Tuning an antibody against a Halobacillus PqqD chaperone

The starting design is an antibody Fv, modelled against a PqqD family peptide modification chaperone from Halobacillus.

Starting design: VH: EVKLVESGGGLVKPGGSLKLSCAASGFLLQYYRMSWIRQTPEKRLEWVATISSMTQATYYPDSVKGRFTISKDNARNTLYLQMSSLRSGDTALYYCTRPAITDAGSNVWGQGTTVTVSS VL: DVLMTQTPLSLPVSLGDQASISCRSSQSLVTSDGTNRVEWYLQKPGQSPKLLIYKASNRASGVPDRFSGSGSGTDFTLKISRVEAEDLGVYYCFQRLYGLYTFGSGTKLEIK

Target: MRPLLKRKKQYEVVEMDKEWMVLDLEAYTITTLNEVGSFCWSILHEDKSLEDMVEMVAEEYRMEPRDVEHDVTLFINKMKHVGLIEHVS

The two are predicted to dock like this:
């Protein structure tokens, strides 16, 4: 059983040229995502493990899983740090 | 319930064009990688097109590249396959599919729509 | 393109027999994470294909444990330990390496 990640709540998203901004209207914060980060955010419309996200990013960009794992991990760590995602208990 | 329903198949002459539709329900098409797969009269399965979930990138085998265009309309939750320069070898039952990447339970196929290319 | 060579093309069996279907790829289907990008499908008469096995050996949800997949690299096998009437139909192997997809030619499982 692999630990899952989820969005903490519903957030508003503004898309500009394949880059998204995630708005937390309760905390008054804006988090800007690059293209790969925006893709990672989009696949979290359902709960996903790190391994699931790596596979989805690798297939989307036609790369080896090891070549994208670092960037996916950085996305997850950033989003956990700013409080937008959490582990599913 | 997750469901895919294809339509738009029919009889068309060689060199003709046809546009297939696939209506999705029970999920939002925008979040999923989607494919068209066809089954020939000899019962072979052939992949013909894929569109990525977000980037709108499209992929085709050489056999249809330049002749077929996959697209989607997220507002209508509908996937399309525009076919042109049709040949007798394109005669098949065309399935709309949502391939599973990580959760095999999310693999979905429609019932297909038949395309017949005949003079 | 990756060629998927499937054998046998026809497999007559008696109910209760073990069945074994082979699929060989023209190149390795393993990625850097150690997974094999191979799936098995069953198409019963009058139905669309259904996923049985993903990543070479994982059973899809609701698939009985009499189905098993094995293999790595270029050689893959689907086994049915005790064939039941509901298992009859055409089995396809499928590769999904790097977003370019190929099916094997199919194996028809039928009563002898």
């Amino acid at each position: 059983m692999r630990p899952l990640l989820k969005r903490k709540k519903q957030y508003e998203v503004v898309e500009m040229d394949k880059e998204w901004m995630v708005l937390d209207l309760e905390a008054y914060t804006i988090t800007t995502l690059n293209e790969v980060g925006s893709f990672c955010w989009s696949i979290l419309h359902e709960d996903k493990s790190l391994e699931d996200m790596v596979e989805m990013v690798a297939e989307e960009y036609r790369m080896e899983p090891r070549d994208v794992e670092h960037d996916v991990t950085l996305f997850i760590n950033k989003m956990k740090h700013v409080g937008l995602i959490e582990h599913v208990s | 319930e997750v469901k895919l329903v294809e339509s738009g198949g029919g009889l068309v002459k060689p060199g003709g064009s046809l546009k297939l539709s696939c209506a999705a329900s029970g999920f939002l098409l925008q979040y999923y990688r989607m494919s068209w797969i066809r089954q020939t009269p000899e019962k072979r399965l052939e992949w013909v097109a894929t569109i990525s979930s977000m980037t709108q990138a499209t992929y085709y085998p050489d056999s249809v590249k330049g002749r077929f265009t996959i697209s989607k309309d997220n507002a209508r939750n509908t996937l399309y396959l525009q076919m042109s320069s049709l040949r007798s070898g394109d005669t098949a039952l065309y399935y709309c599919t949502r391939p599973a990447i990580t959760d095999a339970g999310s693999n979905v196929w429609g019932q297909g729509t038949t395309v017949t290319v005949s003079s | 393109d990756v060629l998927m060579t499937q054998t046998p093309l026809s497999l007559p069996v008696s109910l209760g027999d073990q069945a074994s279907i082979s699929c060989r790829s023209s190149q390795s289907l393993v990625t850097s994470d150690g997974t094999n990008r191979v799936e098995w499908y069953l198409q019963k008469p009058g139905q669309s294909p259904k996923l049985l096995i993903y990543k070479a050996s994982n059973r899809a949800s609701g698939v009985p444990d009499r189905f098993s997949g094995s293999g790595s690299g270029t050689d893959f096998t689907l086994k049915i330990s005790r064939v039941e009437a509901e298992d009859l139909g055409v089995y396809y192997c499928f590769q999904r390496l790097y977003g370019l997809y190929t099916f094997g030619s199919g194996t028809k499982l039928e009563i002898k």

Numbering is sequential along each chain, and antibody residues are marked heavy or light. The antibody sits across an acidic target helix bearing Glu55, Glu59 and Glu60, which it meets with heavy Arg33 and light Arg37, Lys55 and Arg96. Heavy-chain loops also reach target Trp20 and His45, while light-chain loops cover the target from Arg62 to Arg66. All structures and effects described here are a structural model's predictions, plausible but untested by experiment.

Each trial edits the parent, the best design so far.

Problem: What happens with heavy M54F in CDR-H2 and light T31L in CDR-L1?

Solution: Predicted binding is much stronger, and this becomes the parent. Heavy Met54 rests against target Trp20, Ser38 and Ser42. Phenylalanine gives up Ser42 but adds target Lys18, Phe39 and Glu60, and neighbouring heavy Ser53 gains hydrogen bonding to Glu60. Light Leu31 touches target Pro65, as threonine does. A ring nestling among target aromatics is the likelier cause, though neither edit is tested alone.

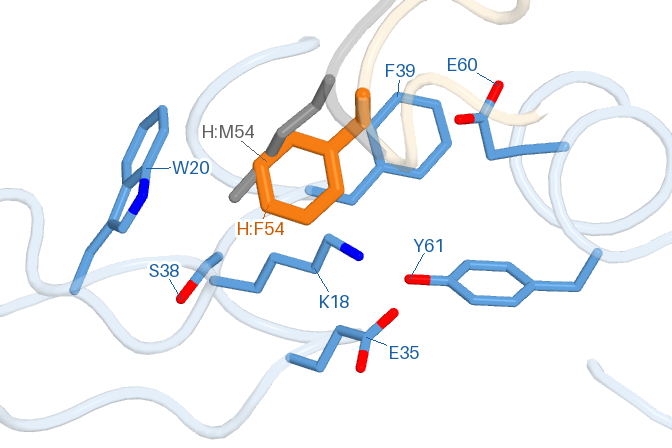
Heavy M54F near target Trp20 and Phe39, with the old side chain gray, the new one orange and target residues blue. Dashes in these pictures mark polar contacts in a single prediction; the text goes by what most predictions agree on, which may be fewer bonds.

Problem: How does light S32G/K55S, in CDR-L1 and CDR-L2, fare?

Solution: It is predicted to bind worse. Glycine keeps a backbone hydrogen bond to target Glu64 but loses serine's other contacts with Glu64 and Arg66. Light Lys55's salt bridge to target Glu55 also goes. Light Arg37 picks up that glutamate, apparently without making up the difference.

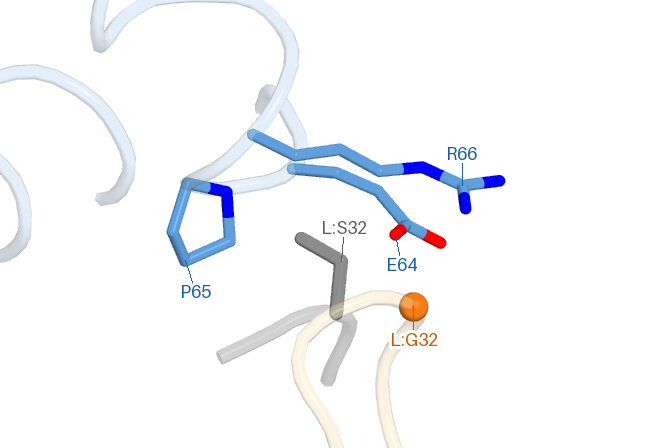
Light S32G beside target Glu64, Pro65 and Arg66.

Problem: What follows from heavy R33P/F54H, in CDR-H1 and CDR-H2?

Solution: The modelled interaction gets weaker. Proline cannot supply arginine's salt bridge or hydrogen bond to target Glu59. Histidine stays against target Trp20 and Phe39 and hydrogen-bonds to Ser38, but no longer reaches Lys18. Either edit could be responsible.

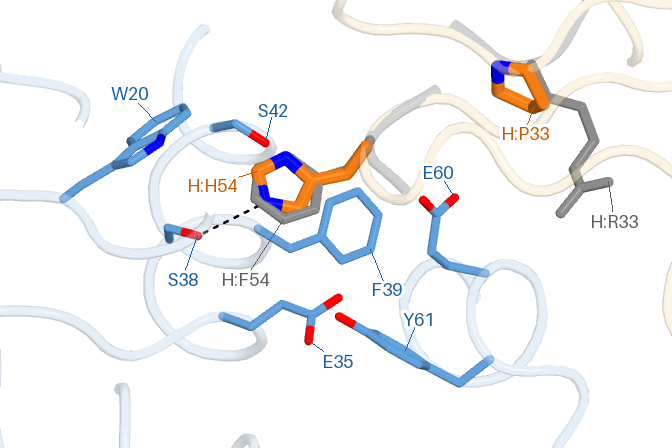
Heavy R33P/F54H with target Trp20, Ser38, Phe39 and Glu60.

Problem: And heavy Y31F/R33H, both in CDR-H1?

Solution: The pair underperforms in silico. Phenylalanine lies against target His45, as tyrosine does. Histidine touches target Glu59 and Glu60, but it is shorter than arginine and mostly uncharged, and the salt bridge disappears. That loss may contribute, although the two edits are entangled.

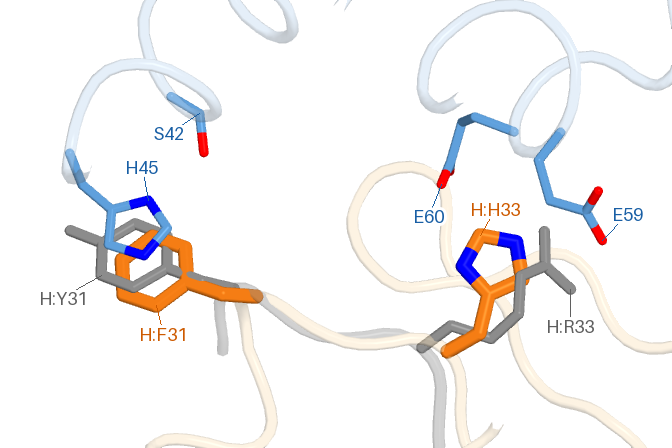
Heavy Y31F/R33H with target His45, Glu59 and Glu60.

Problem: What does heavy Y31F do alone?

Solution: It is expected to hurt. The ring keeps its contact with target His45 and even adds Ser42, so the contacts do not explain the result. Tyrosine's hydroxyl seems to matter, and the previous outcome cannot be blamed on heavy R33H alone.

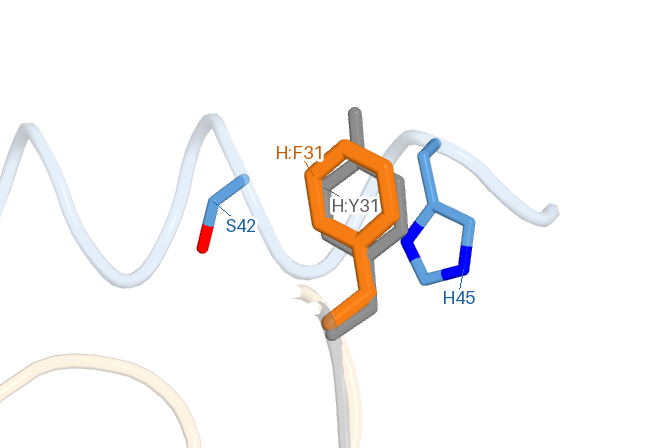
Heavy Y31F beside target Ser42 and His45.

Problem: How does CDR-L3 respond to light Y98N/Y101M?

Solution: Predicted binding is weaker. Light Tyr98 lies along target Arg62 and Met63, whereas the smaller asparagine only grazes Arg62. Methionine loses light Tyr101's hydrogen bond to target Glu59 and finds no lasting partner. Reduced coverage of the target is a plausible cause.

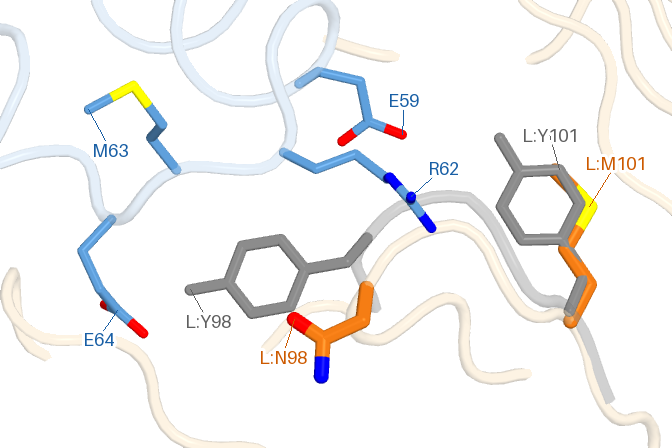
Light Y98N/Y101M with target Glu59, Arg62 and Met63.

Problem: What about heavy Y59I in CDR-H2 with light T35N in CDR-L1?

Solution: Predicted binding is about the same, so the parent stays. Isoleucine only brushes target Arg62, where tyrosine makes fuller contact, and light position 35 hardly reaches target Glu55 either way. Light Arg37 and Tyr101 lose their bonds to target Glu59, while light Leu31 gains contact with target Glu64. The lost contacts appear dispensable or compensated.

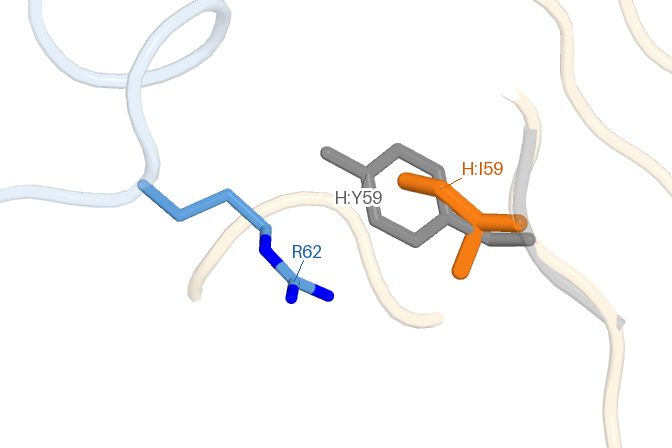
Heavy Y59I beside target Arg62.

Problem: What is the effect of light R37Y in CDR-L1?

Solution: The design is predicted to bind worse. Arginine's salt bridge to target Glu59 gives way to a glancing contact with Glu55, and light Tyr98 slips off target Met63. Since the previous trial loses the same bridge without net cost, positive charge near the acidic helix may matter more than one particular pairing.

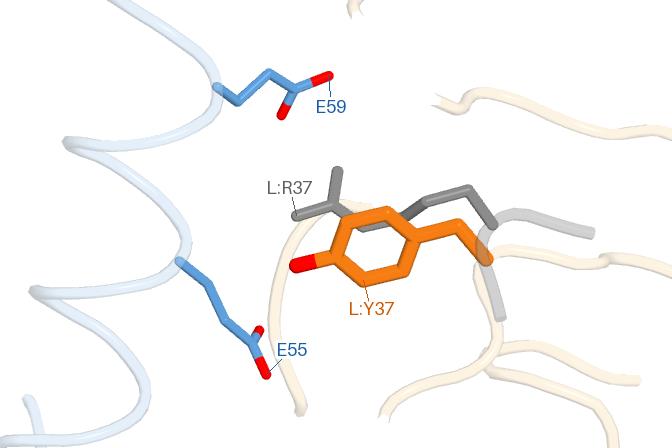
Light R37Y with target Glu55 and Glu59.

Problem: Where does heavy S52R/I101H, in CDR-H2 and CDR-H3, lead?

Solution: The modelled interaction gets much weaker. Serine's hydrogen bond to target Glu60 is replaced by one from arginine to that residue's backbone. Histidine keeps isoleucine's contact with target Met56 but not with Glu59, and heavy Arg33 and light Arg37 also lose bonds to that glutamate. The larger side chains may unsettle a close fit around the helix.

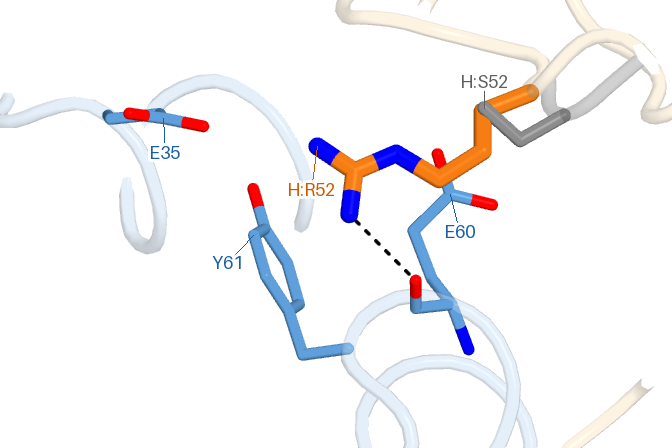
Heavy S52R with target Glu35, Glu60 and Tyr61.

Problem: How does heavy R33K compare with the parent?

Solution: The two are about level in silico, and the edit is not kept. Lysine retains the salt bridge and packing with target Glu59, losing the hydrogen bond to its backbone. Taken with the proline and histidine variants, this suggests that the position mainly needs a long, positive side chain.

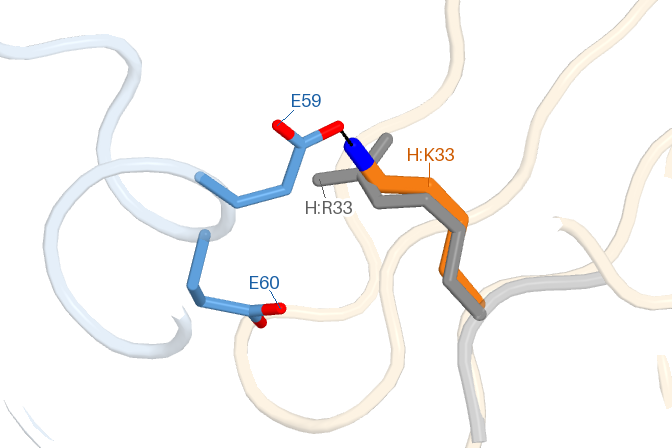
Heavy R33K beside target Glu59 and Glu60.

Problem: What comes of heavy F54Y/Y59R, both in CDR-H2?

Solution: Predicted binding is far weaker. Heavy Tyr54 stays on target Lys18, Trp20 and Phe39 but loses packing against Ser38 and Glu60. Heavy Arg59 puts a positive charge beside target Arg62 in place of a neutral ring. Repulsion would fit the earlier tolerance of isoleucine there, but the added hydroxyl at heavy position 54 may also carry a cost.

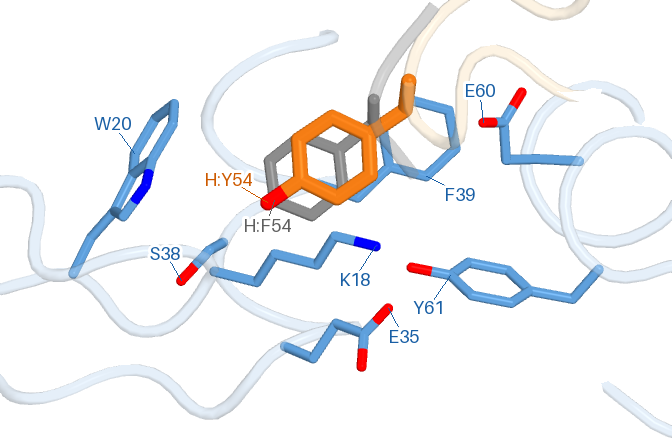
Heavy F54Y among target Lys18, Trp20, Ser38 and Phe39.

Problem: What does heavy T102K do in CDR-H3?

Solution: It is expected to hurt. Threonine fits against target Asp52, Glu55 and Met56. Lysine keeps only Asp52 and approaches target Lys48, while light Arg37 loses its bridge to target Glu59. Extra length and local repulsion probably outweigh any attraction to the acidic surface.

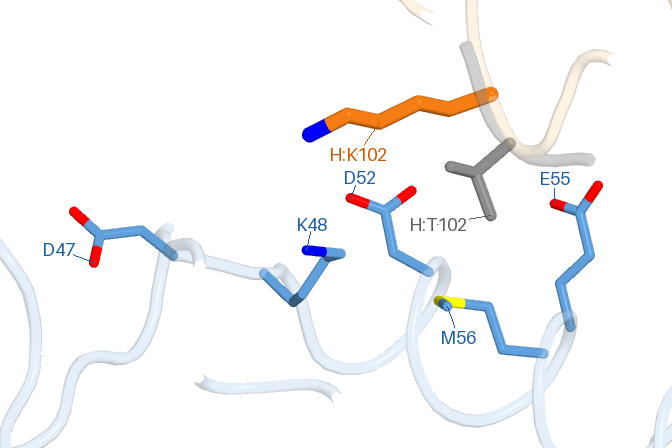
Heavy T102K with target Lys48, Asp52, Glu55 and Met56.

Problem: What about light D33N in CDR-L1?

Solution: It is predicted to bind better and becomes the parent. Aspartate holds a negative charge close to target Glu55. Asparagine, similar in shape but neutral, hydrogen-bonds to that glutamate and still rests on target Pro65. Turning repulsion into a bond likely explains the gain, which comes despite some lost contacts, including light Tyr101's bond to target Glu59.

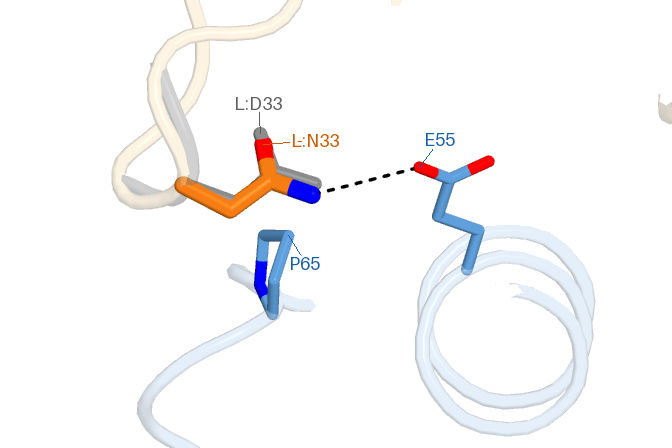
Light D33N beside target Glu55 and Pro65.

Problem: How does heavy Q30R/I101V, in CDR-H1 and CDR-H3, fare?

Solution: It outperforms the parent in silico, and both edits are carried forward. Glutamine has no stable partner, whereas arginine forms a salt bridge with Glu15 on a target strand. Valine preserves isoleucine's contact with target Met56. The new bridge is the more obvious explanation, but a contribution from the smaller valine cannot be excluded.

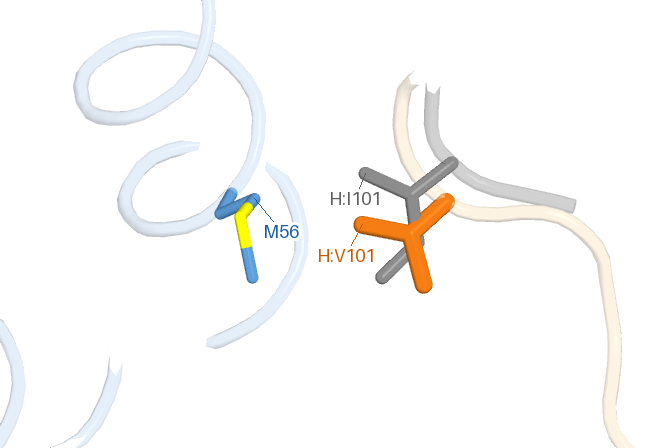
Heavy I101V beside target Met56.

Problem: What happens when heavy S52R is made alone?

Solution: The design is predicted to bind much worse. Arginine again bonds to the backbone of target Glu60, now lying against Tyr61 too. Serine's hydrogen bond is gone, and heavy Thr55 loses both its bonding and its packing with target Glu60. This edit suffices for a large loss, probably because its bulk disrupts the small polar residues around that glutamate.

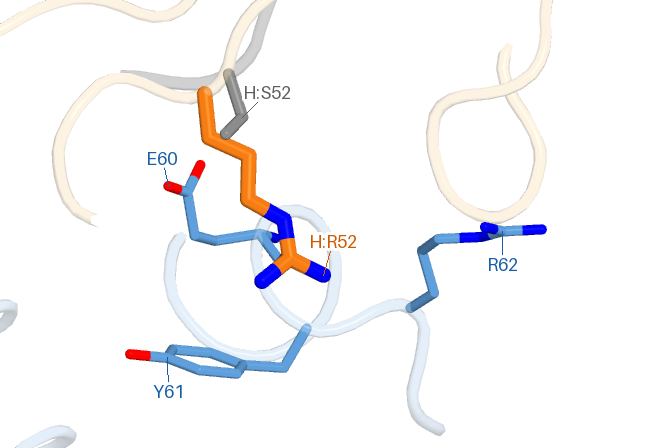
Heavy S52R with target Glu60, Tyr61 and Arg62.

Problem: What is the effect of heavy P99L in CDR-H3?

Solution: The modelled interaction is essentially unchanged, and the parent stays. Neither proline nor leucine makes lasting contact with the target. Elsewhere, light Arg37 switches from target Glu59 to Glu55, heavy Arg33 loses its bridge to target Glu60, and a little packing is gained. These shifts seem to cancel.

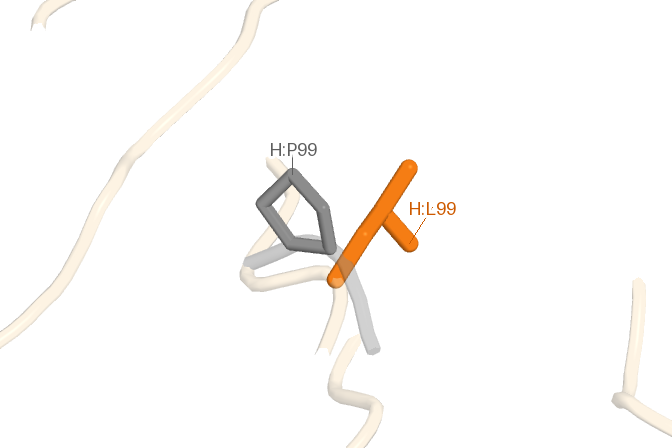
Heavy P99L, with no target residue close enough to be drawn.

The best design overall carries heavy Q30R/M54F/I101V and light T31L/D33N. Its predicted binding is much stronger than the starting design's, and its interface is modelled with confidence.

Final design: VH: EVKLVESGGGLVKPGGSLKLSCAASGFLLRYYRMSWIRQTPEKRLEWVATISSFTQATYYPDSVKGRFTISKDNARNTLYLQMSSLRSGDTALYYCTRPAVTDAGSNVWGQGTTVTVSS VL: DVLMTQTPLSLPVSLGDQASISCRSSQSLVLSNGTNRVEWYLQKPGQSPKLLIYKASNRASGVPDRFSGSGSGTDFTLKISRVEAEDLGVYYCFQRLYGLYTFGSGTKLEIK

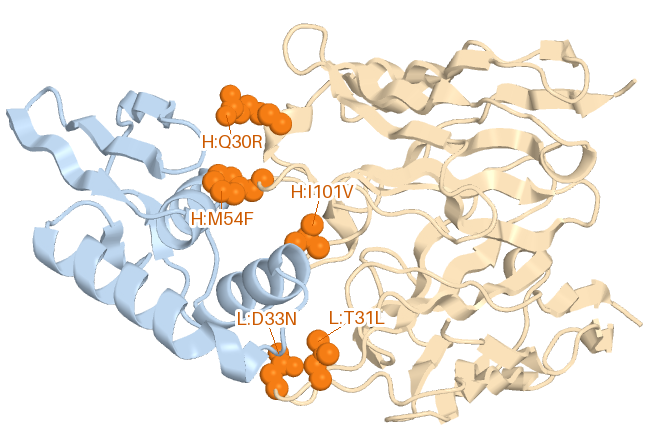
The final complex, with the target pale blue, the antibody pale orange and side chains that differ from the start as orange spheres.

What, then, does this target want? The predictions favor positive charge facing target Glu55, Glu59 and Glu60: arginine or lysine at heavy position 33, supported by light Arg37, Lys55 and the untested Arg96. They favor small hydrogen-bonding residues around target Glu60, as in heavy Ser52, Ser53 and Thr55, and a neutral amide at light position 33 beside target Glu55.

Around that core, they favor heavy Tyr31 against target His45 and a compact heavy Thr102 on the helix. Evidence from paired edits also points to heavy Phe54 against target Trp20 and Phe39, heavy Arg30 reaching target Glu15, an aliphatic residue at heavy position 101 on target Met56, and light Ser32 and Tyr98 along the target's Arg62 to Arg66 loop.

The predictions argue against a bulky arginine at heavy position 52, stripping the basic residues that face the helix, and placing like charges beside target Glu55, Lys48 or, less certainly, Arg62. Even on this acidic surface, added positive charge is expected to help only where it has room and a suitable partner.